Engineer: The target is a bacterial plasmid stabilization system protein: MVELYWTEEARHCLQEIHAYIAQDNKVAAKNVVKSIQKKARLLRQFPKLGAVYPEVTKREVRIIYYTHYRIAYLVVNEQRIDIIGIFHGAMELRKYLR

The starting minibinder is: MKEFEKVFKELENEFTKSSLKKLWKYVDEKFKKDGKEEVAEELKNLIKAIAEAPNPEEGKALFKELIELIKENFEDEFLEFAKIIAELRNE

Backbone model:
């Protein structure tokens, strides 16, 4: 299995998502965060599951989805991936992944 | 929408490598330029992982992920996915 790490920026993304949803529904906020984390854990077995993000050419960045959330991750090497950001579908990811 | 989930669940044990290959090809041809190509690529990778699953339990778990992805991101195409699978069942 590949090792899965979360960058500080990705952890901040989760905190923001939780805070935004929790304004209206704390149970839903907790469940969304858990579901994002559960989806990301699939990458330990399937590190190439996500679509290649072609606008970042010097690093292998890939995207998987939970609902309309885009979970961006870096394939660091054969044994490690880093979750680097989580974005709601319409956001332009290029600004964050130069 | 629950009825479509039930249909897909009932078909999960009837998926063959041939039917998954045809589903993969449909996704590849349908969504090349449709604004869904990124999530469609995940869908294609998931279909391949299901076809290569080493045991039925892993295949079923991946199939649940497939259903969820289709439900949330391909709702308008859900009936066409079901049709493709139903046509392959008669082979």
């Amino acid at each position: 299995m590949v090792e899965l790490y979360w960058t500080e920026e990705a952890r901040h993304c989760l905190q923001e998502i939780h805070a935004y949803i929790a304004q209206d529904n704390k149970v839903a906020a907790k469940n969304v965060v858990k579901s994002i984390q559960k989806k990301a854990r699939l990458l330990r077995q399937f590190p190439k599951l996500g679509a290649v993000y072609p606008e970042v050419t010097k690093r292998e960045v890939r995207i998987i989805y939970y609902t309309h959330y885009r979970i961006a991750y870096l394939v660091v090497n054969e044994q490690r991936i880093d979750i680097i950001g989580i974005f709601h579908g319409a956001m332009e990811l290029r600004k964050y992944l130069r | 929408m629950k009825e479509f989930e039930k249909v897909f669940k009932e078909l999960e044990n009837e998926f063959t490598k041939s039917s998954l290959k045809k589903l993969w090809k449909y996704v590849d041809e349908k969504f090349k330029k449709d604004g869904k190509e990124e999530v469609a690529e995940e869908l294609k990778n998931l279909i391949k992982a299901i076809a290569e699953a080493p045991n039925p339990e892993e295949g079923k778990a991946l199939f649940k992920e497939l259903i969820e992805l289709i439900k949330e991101n391909f709702e308008d195409e859900f009936l066409e996915f079901a049709k493709i699978i139903a046509e392959l069942r008669n082979e």

Analyst: Every structure and every gain or loss discussed here is computed, not measured.

Engineer: What does D34T/V39E/E72D do to the binder?

Analyst: It comes out ahead in the prediction and becomes the baseline. Binder position 34, in a loop, has no steady contact before or after. E39 in helix 3 lies against target Y65, as valine did, and D72 in helix 4 still meets target T67. Binder N45 gains a hydrogen bond to the backbone of target G50, while binder E42 loses touch with target L49. These small shifts don't reveal which edit helps.

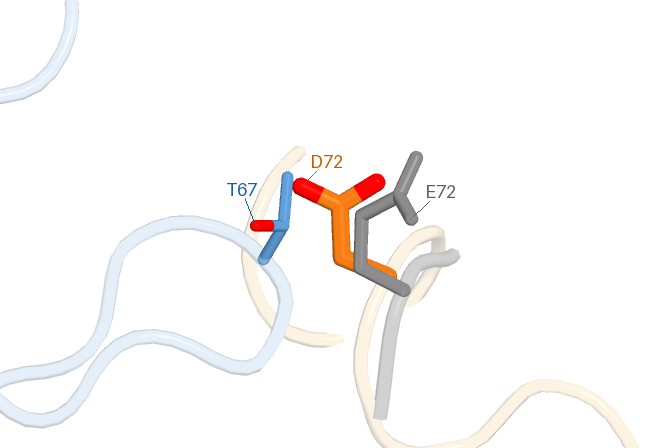
E72D beside target T67, with the old side chain in gray, the new one in orange and target residues in blue. In every panel, a dashed line is a polar contact in that particular model; the text counts only contacts that most of the models share.

Engineer: With those edits kept, what about E38A/E39Q/N45L?

Analyst: That candidate falls far behind, with no reliable pose predicted. In the baseline, binder E38 lies against target I63 and Y65, hydrogen-bonds to Y65 and forms a salt bridge with R70. Binder N45 hydrogen-bonds to the backbone of target L49 and G50. Alanine and leucine side chains can make none of those polar links, which may explain the loss.

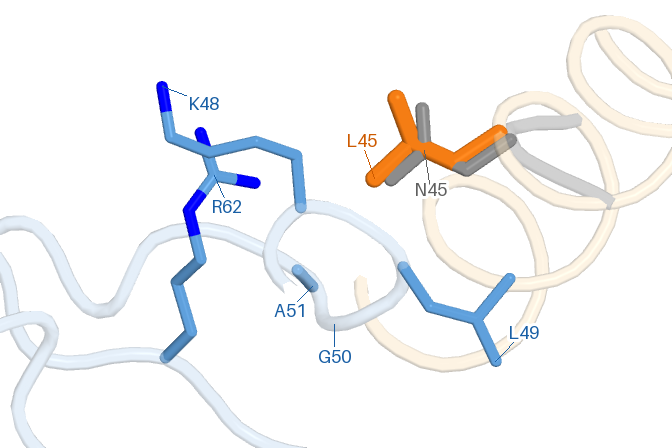
N45L, overlaid on the baseline pose, near target K48, L49 and G50.

Engineer: And E65D/L69A/D72N, all in helix 4?

Analyst: It is predicted to destabilize the complex severely, and its placement is uncertain. Binder E65 normally pairs with target K39 and rests on target L42. Aspartate keeps the charge but may be too short. Binder L69 only grazed target Y65, and N72 removes a charge beside target T67, so the cause could lie with any of them.

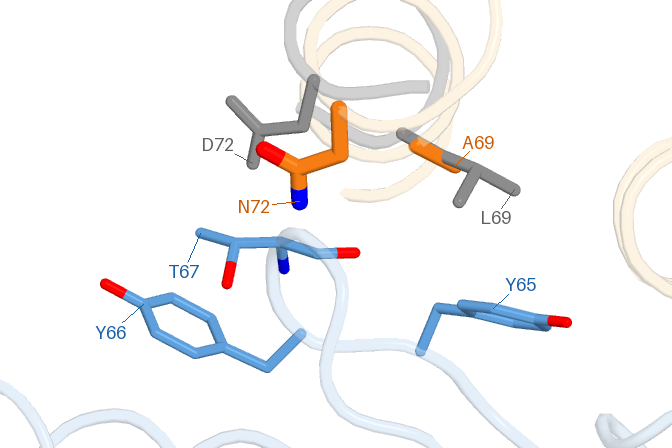
D72N and L69A, overlaid on the baseline pose, near target Y65, Y66 and T67.

Engineer: How does E42W/L46W/D72H fare?

Analyst: Far behind in the prediction, with no dependable binding mode. In the baseline, binder E42 forms a salt bridge with target K39, touches I64 and hydrogen-bonds to the backbone of Y65. Tryptophan cannot supply that charge. With another tryptophan a helical turn away, where binder L46 meets target L49, crowding is also plausible.

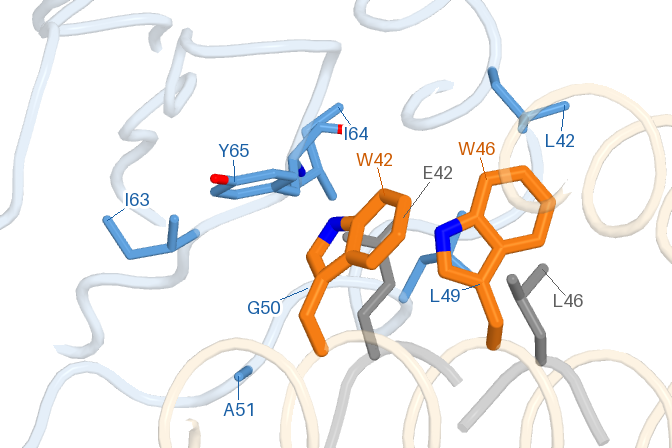
E42W and L46W near target L49, I64 and Y65.

Engineer: What happens with E38D/E42D/L62R?

Analyst: The prediction puts it well behind and settles on no clear pose. Both acids keep their charge but lose a carbon of reach, perhaps too much for pairing with target R70 and K39. Arginine also puts a charge where binder L62 made a hydrophobic contact with target F46, so length alone cannot be blamed.

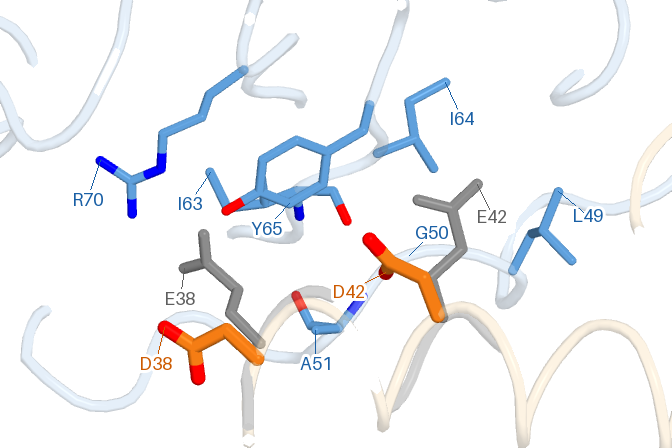
E38D and E42D, overlaid on the baseline pose, near target I64, Y65 and R70.

Engineer: What about E38R/P56K/I84Y?

Analyst: It is predicted to destabilize the complex greatly. Binder R38 lies against target A51, Y53 and Y65, but the hydrogen bond to Y65 and the salt bridge with R70 are gone. A positive charge probably suits that neighborhood poorly. Binder positions 56 and 84 make no steady target contact either way, though they could affect the fold.

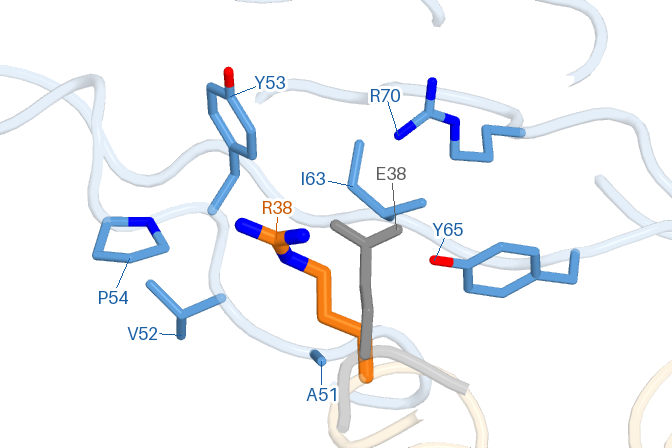
E38R among target A51, Y53, Y65 and R70.

Engineer: And E38D/E65M/D72F?

Analyst: This one comes out far behind, and the predicted arrangement is unreliable. It shortens the acid facing target R70, removes the charge facing target K39 and sets a large ring beside target T67. Methionine might still cover target L42, but it cannot form a salt bridge.

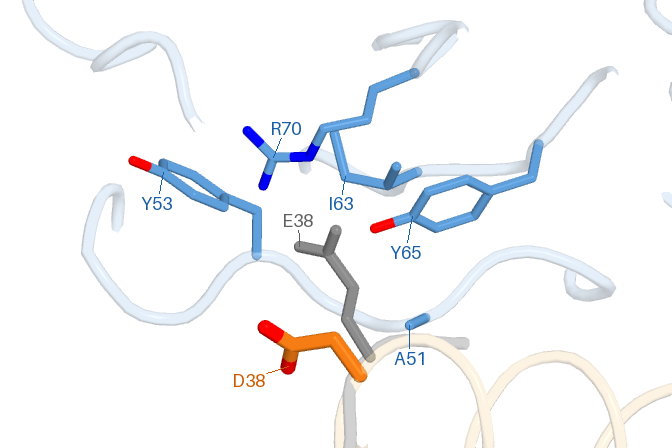
E38D, overlaid on the baseline pose, near target I63, Y65 and R70.

Engineer: Where does E38H/E39P/E65A land?

Analyst: A long way behind in the prediction. Binder H38 touches target A51 and Y65 without glutamate's polar links. Binder A65 gives up the salt bridge with target K39 and hardly reaches L42. P39 still meets target Y65, but proline may distort helix 3, and binder N45 loses its bond to target G50.

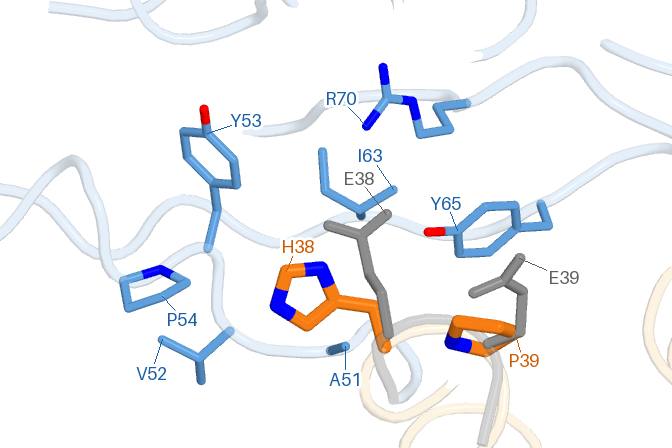
E38H and E39P near target A51, Y65 and R70.

Engineer: What does E39D/E41A/E58D do?

Analyst: It is predicted to destabilize the complex sharply, leaving no trustworthy pose. In the baseline, these binder glutamates rest against target Y65, A51 and F46, respectively. Each replacement is shorter, and aspartate favors helices less than glutamate does. Lost reach or weaker helices could be responsible, but the contacts don't settle it.

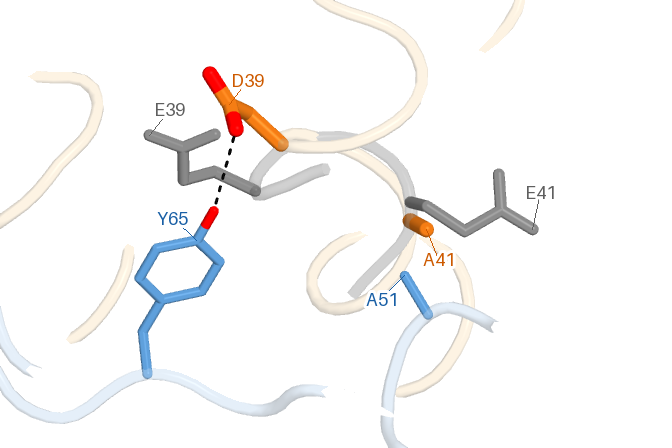
E41A and E39D near target A51 and Y65.

Engineer: How about E39L/E42K/N73P?

Analyst: It trails by a wide margin in the prediction, with its position on the target unresolved. Binder K42 would set a positive charge against target K39, where glutamate attracted it. Proline removes the amide side chain of binder N73, a residue that hydrogen-bonds to the backbone of target T67, and may disturb the end of helix 4.

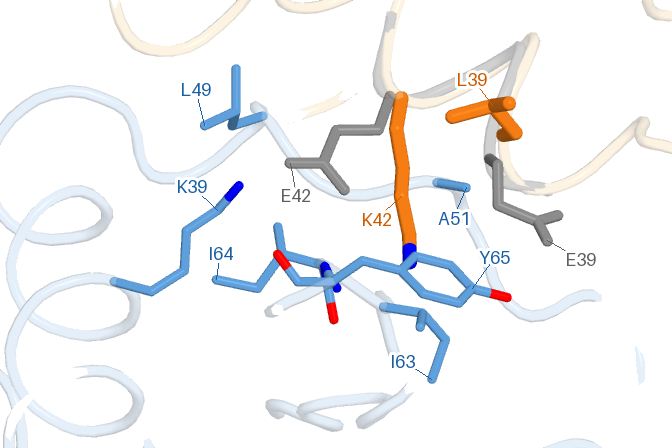
E42K and E39L, overlaid on the baseline pose, near target K39, I64 and Y65.

Engineer: And the aromatic set E38F/E39F/E42Y?

Analyst: It comes out far behind in the prediction. Binder F38 spreads over target A51 through P54, as well as I63 and Y65. F39 stays on target Y65, and Y42 touches target L49, G50, I64 and Y65. However, the salt bridges and hydrogen bonds of binder E38 and E42 vanish. Broader packing apparently doesn't make up for them.

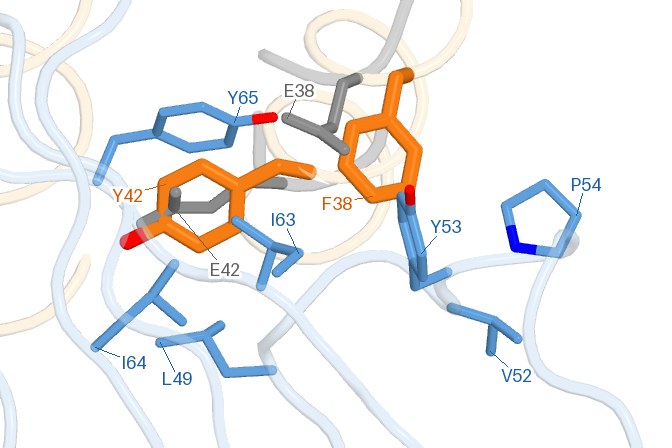
E38F and E42Y near target L49, Y53, I64 and Y65.

Engineer: What is the outcome for P56K/E58K/N73A?

Analyst: It is predicted to destabilize the complex substantially. Binder A73 touches target Y65 but loses the hydrogen bond to the T67 backbone. Binder K58 leaves target F46 and only brushes Q45, while K56 makes no steady contact. Elsewhere, binder E65 loses its salt bridge with target K39, and binder E38 slips off target I63. That suggests the effects spread beyond the edited positions.

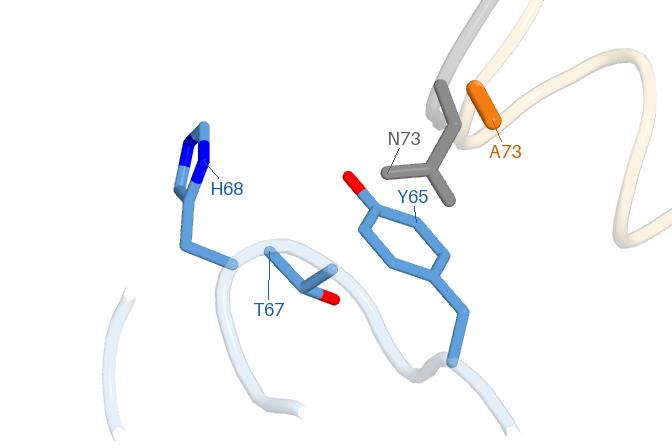
N73A near target Y65, T67 and H68.

Engineer: What about N45W/E58V/L62K?

Analyst: The prediction places it far behind, without a convincing pose. Tryptophan is much bulkier than binder N45, whose small amide suits the exposed backbone at target L49 and G50. The other edits alter residues that meet target F46, and lysine is probably a poorer partner for that ring than leucine.

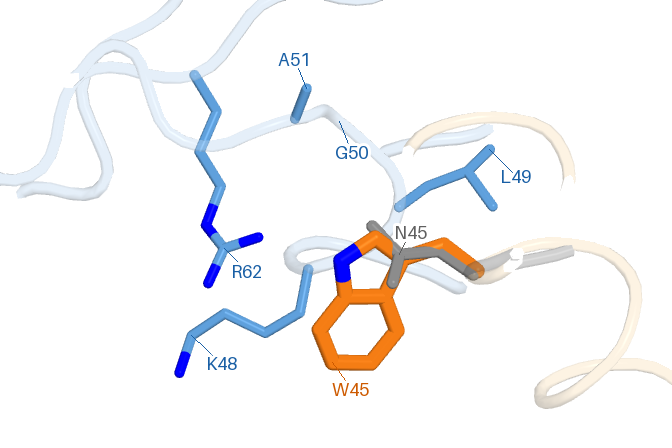
N45W, overlaid on the baseline pose, near target K48, L49 and G50.

Engineer: And E39N/E65R/L69N?

Analyst: A large destabilization is predicted, and the docking is uncertain. Binder R65 would face target K39 with like charge in place of a salt bridge. The asparagines replace binder residues near target Y65 and are poor helix formers, which may add to the cost.

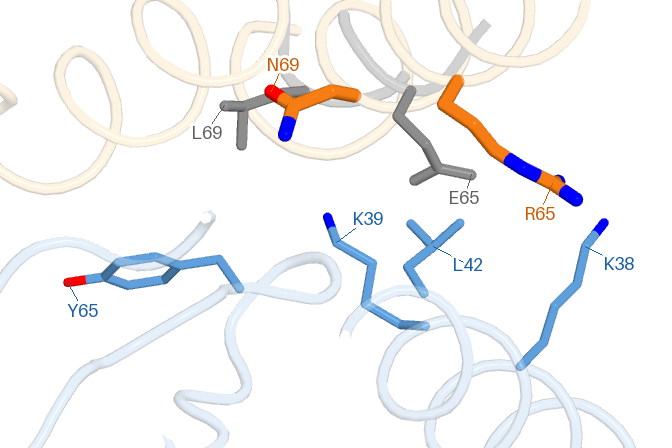
E65R and L69N near target K39, L42 and Y65.

Engineer: How does E38K/E39A/L46I compare?

Analyst: It comes out well behind in the prediction. Binder K38 touches target A51, Y53, I63 and Y65, but lacks the hydrogen bond to Y65 and the pairing with R70. Binder A39 and I46 keep their contacts with target Y65 and L49, and binder E58 gains a hydrogen bond to target Q45. The charge reversal is the likeliest cause, though it isn't isolated.

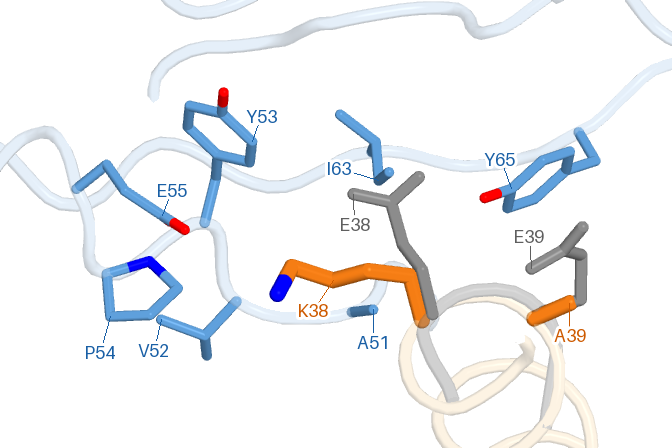
E38K and E39A near target A51, Y53, I63 and Y65.

Engineer: What does A49Y/E58K/A61E do?

Analyst: It is predicted to stabilize the complex, and its edits carry forward. Binder A49 had no steady contact in the baseline, whereas Y49 lies against target F46, K48 and L49 and hydrogen-bonds to the K48 backbone. Binder K58 trades target F46 for a light touch on Q45, E61 grazes target L42 and Q45, and binder E42 regains target L49. Tyrosine plausibly helps by covering a largely hydrophobic loop while the salt bridges stay intact, but no candidate tests it alone.

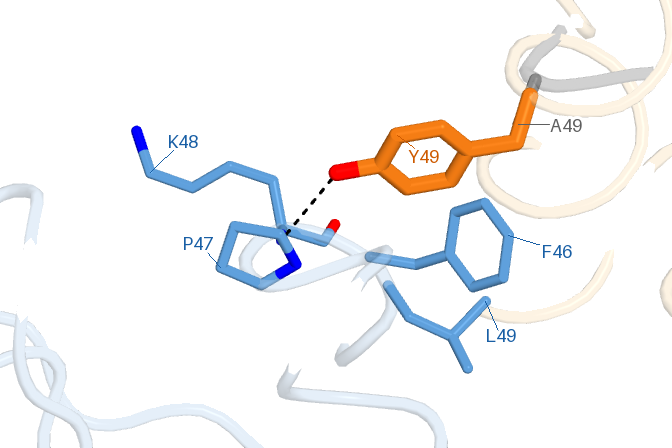
A49Y beside target F46, P47, K48 and L49.

Engineer: Which design is best overall?

Analyst: That candidate, which carries D34T/V39E/A49Y/E58K/A61E/E72D. It comes out ahead of the start, and its interface is predicted with confidence: MKEFEKVFKELENEFTKSSLKKLWKYVDEKFKKTGKEEEAEELKNLIKYIAEAPNPEKGKELFKELIELIKDNFEDEFLEFAKIIAELRNE

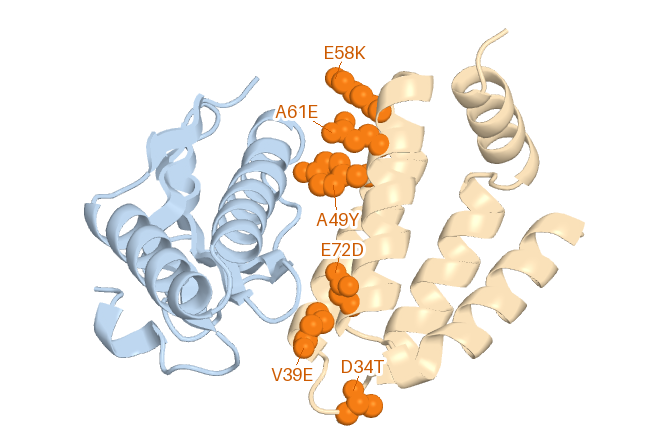
The whole final complex, with the target in pale blue, the binder in pale orange and side chains that differ from the start as orange spheres.

Engineer: What does this target want from a binder?

Analyst: The predictions favor glutamates at binder positions 38, 42 and 65, the first facing target R70 and Y65 and the others pairing with target K39. They favor asparagines at binder 45 and 73, bonding to the backbone of the target's K48 to G50 loop and of T67. Around target F46 and L49, they favor leucines at binder 46 and 62 and tyrosine at 49. Binder E39, E41 and D72 add contacts with target Y65, A51 and T67.

They disfavor shortening, neutralizing or reversing the salt-bridging glutamates, trading them for aromatic bulk, adding proline at the interface and putting a positive charge at binder 62. Because every candidate combines edits, these preferences are inferred from patterns across candidates.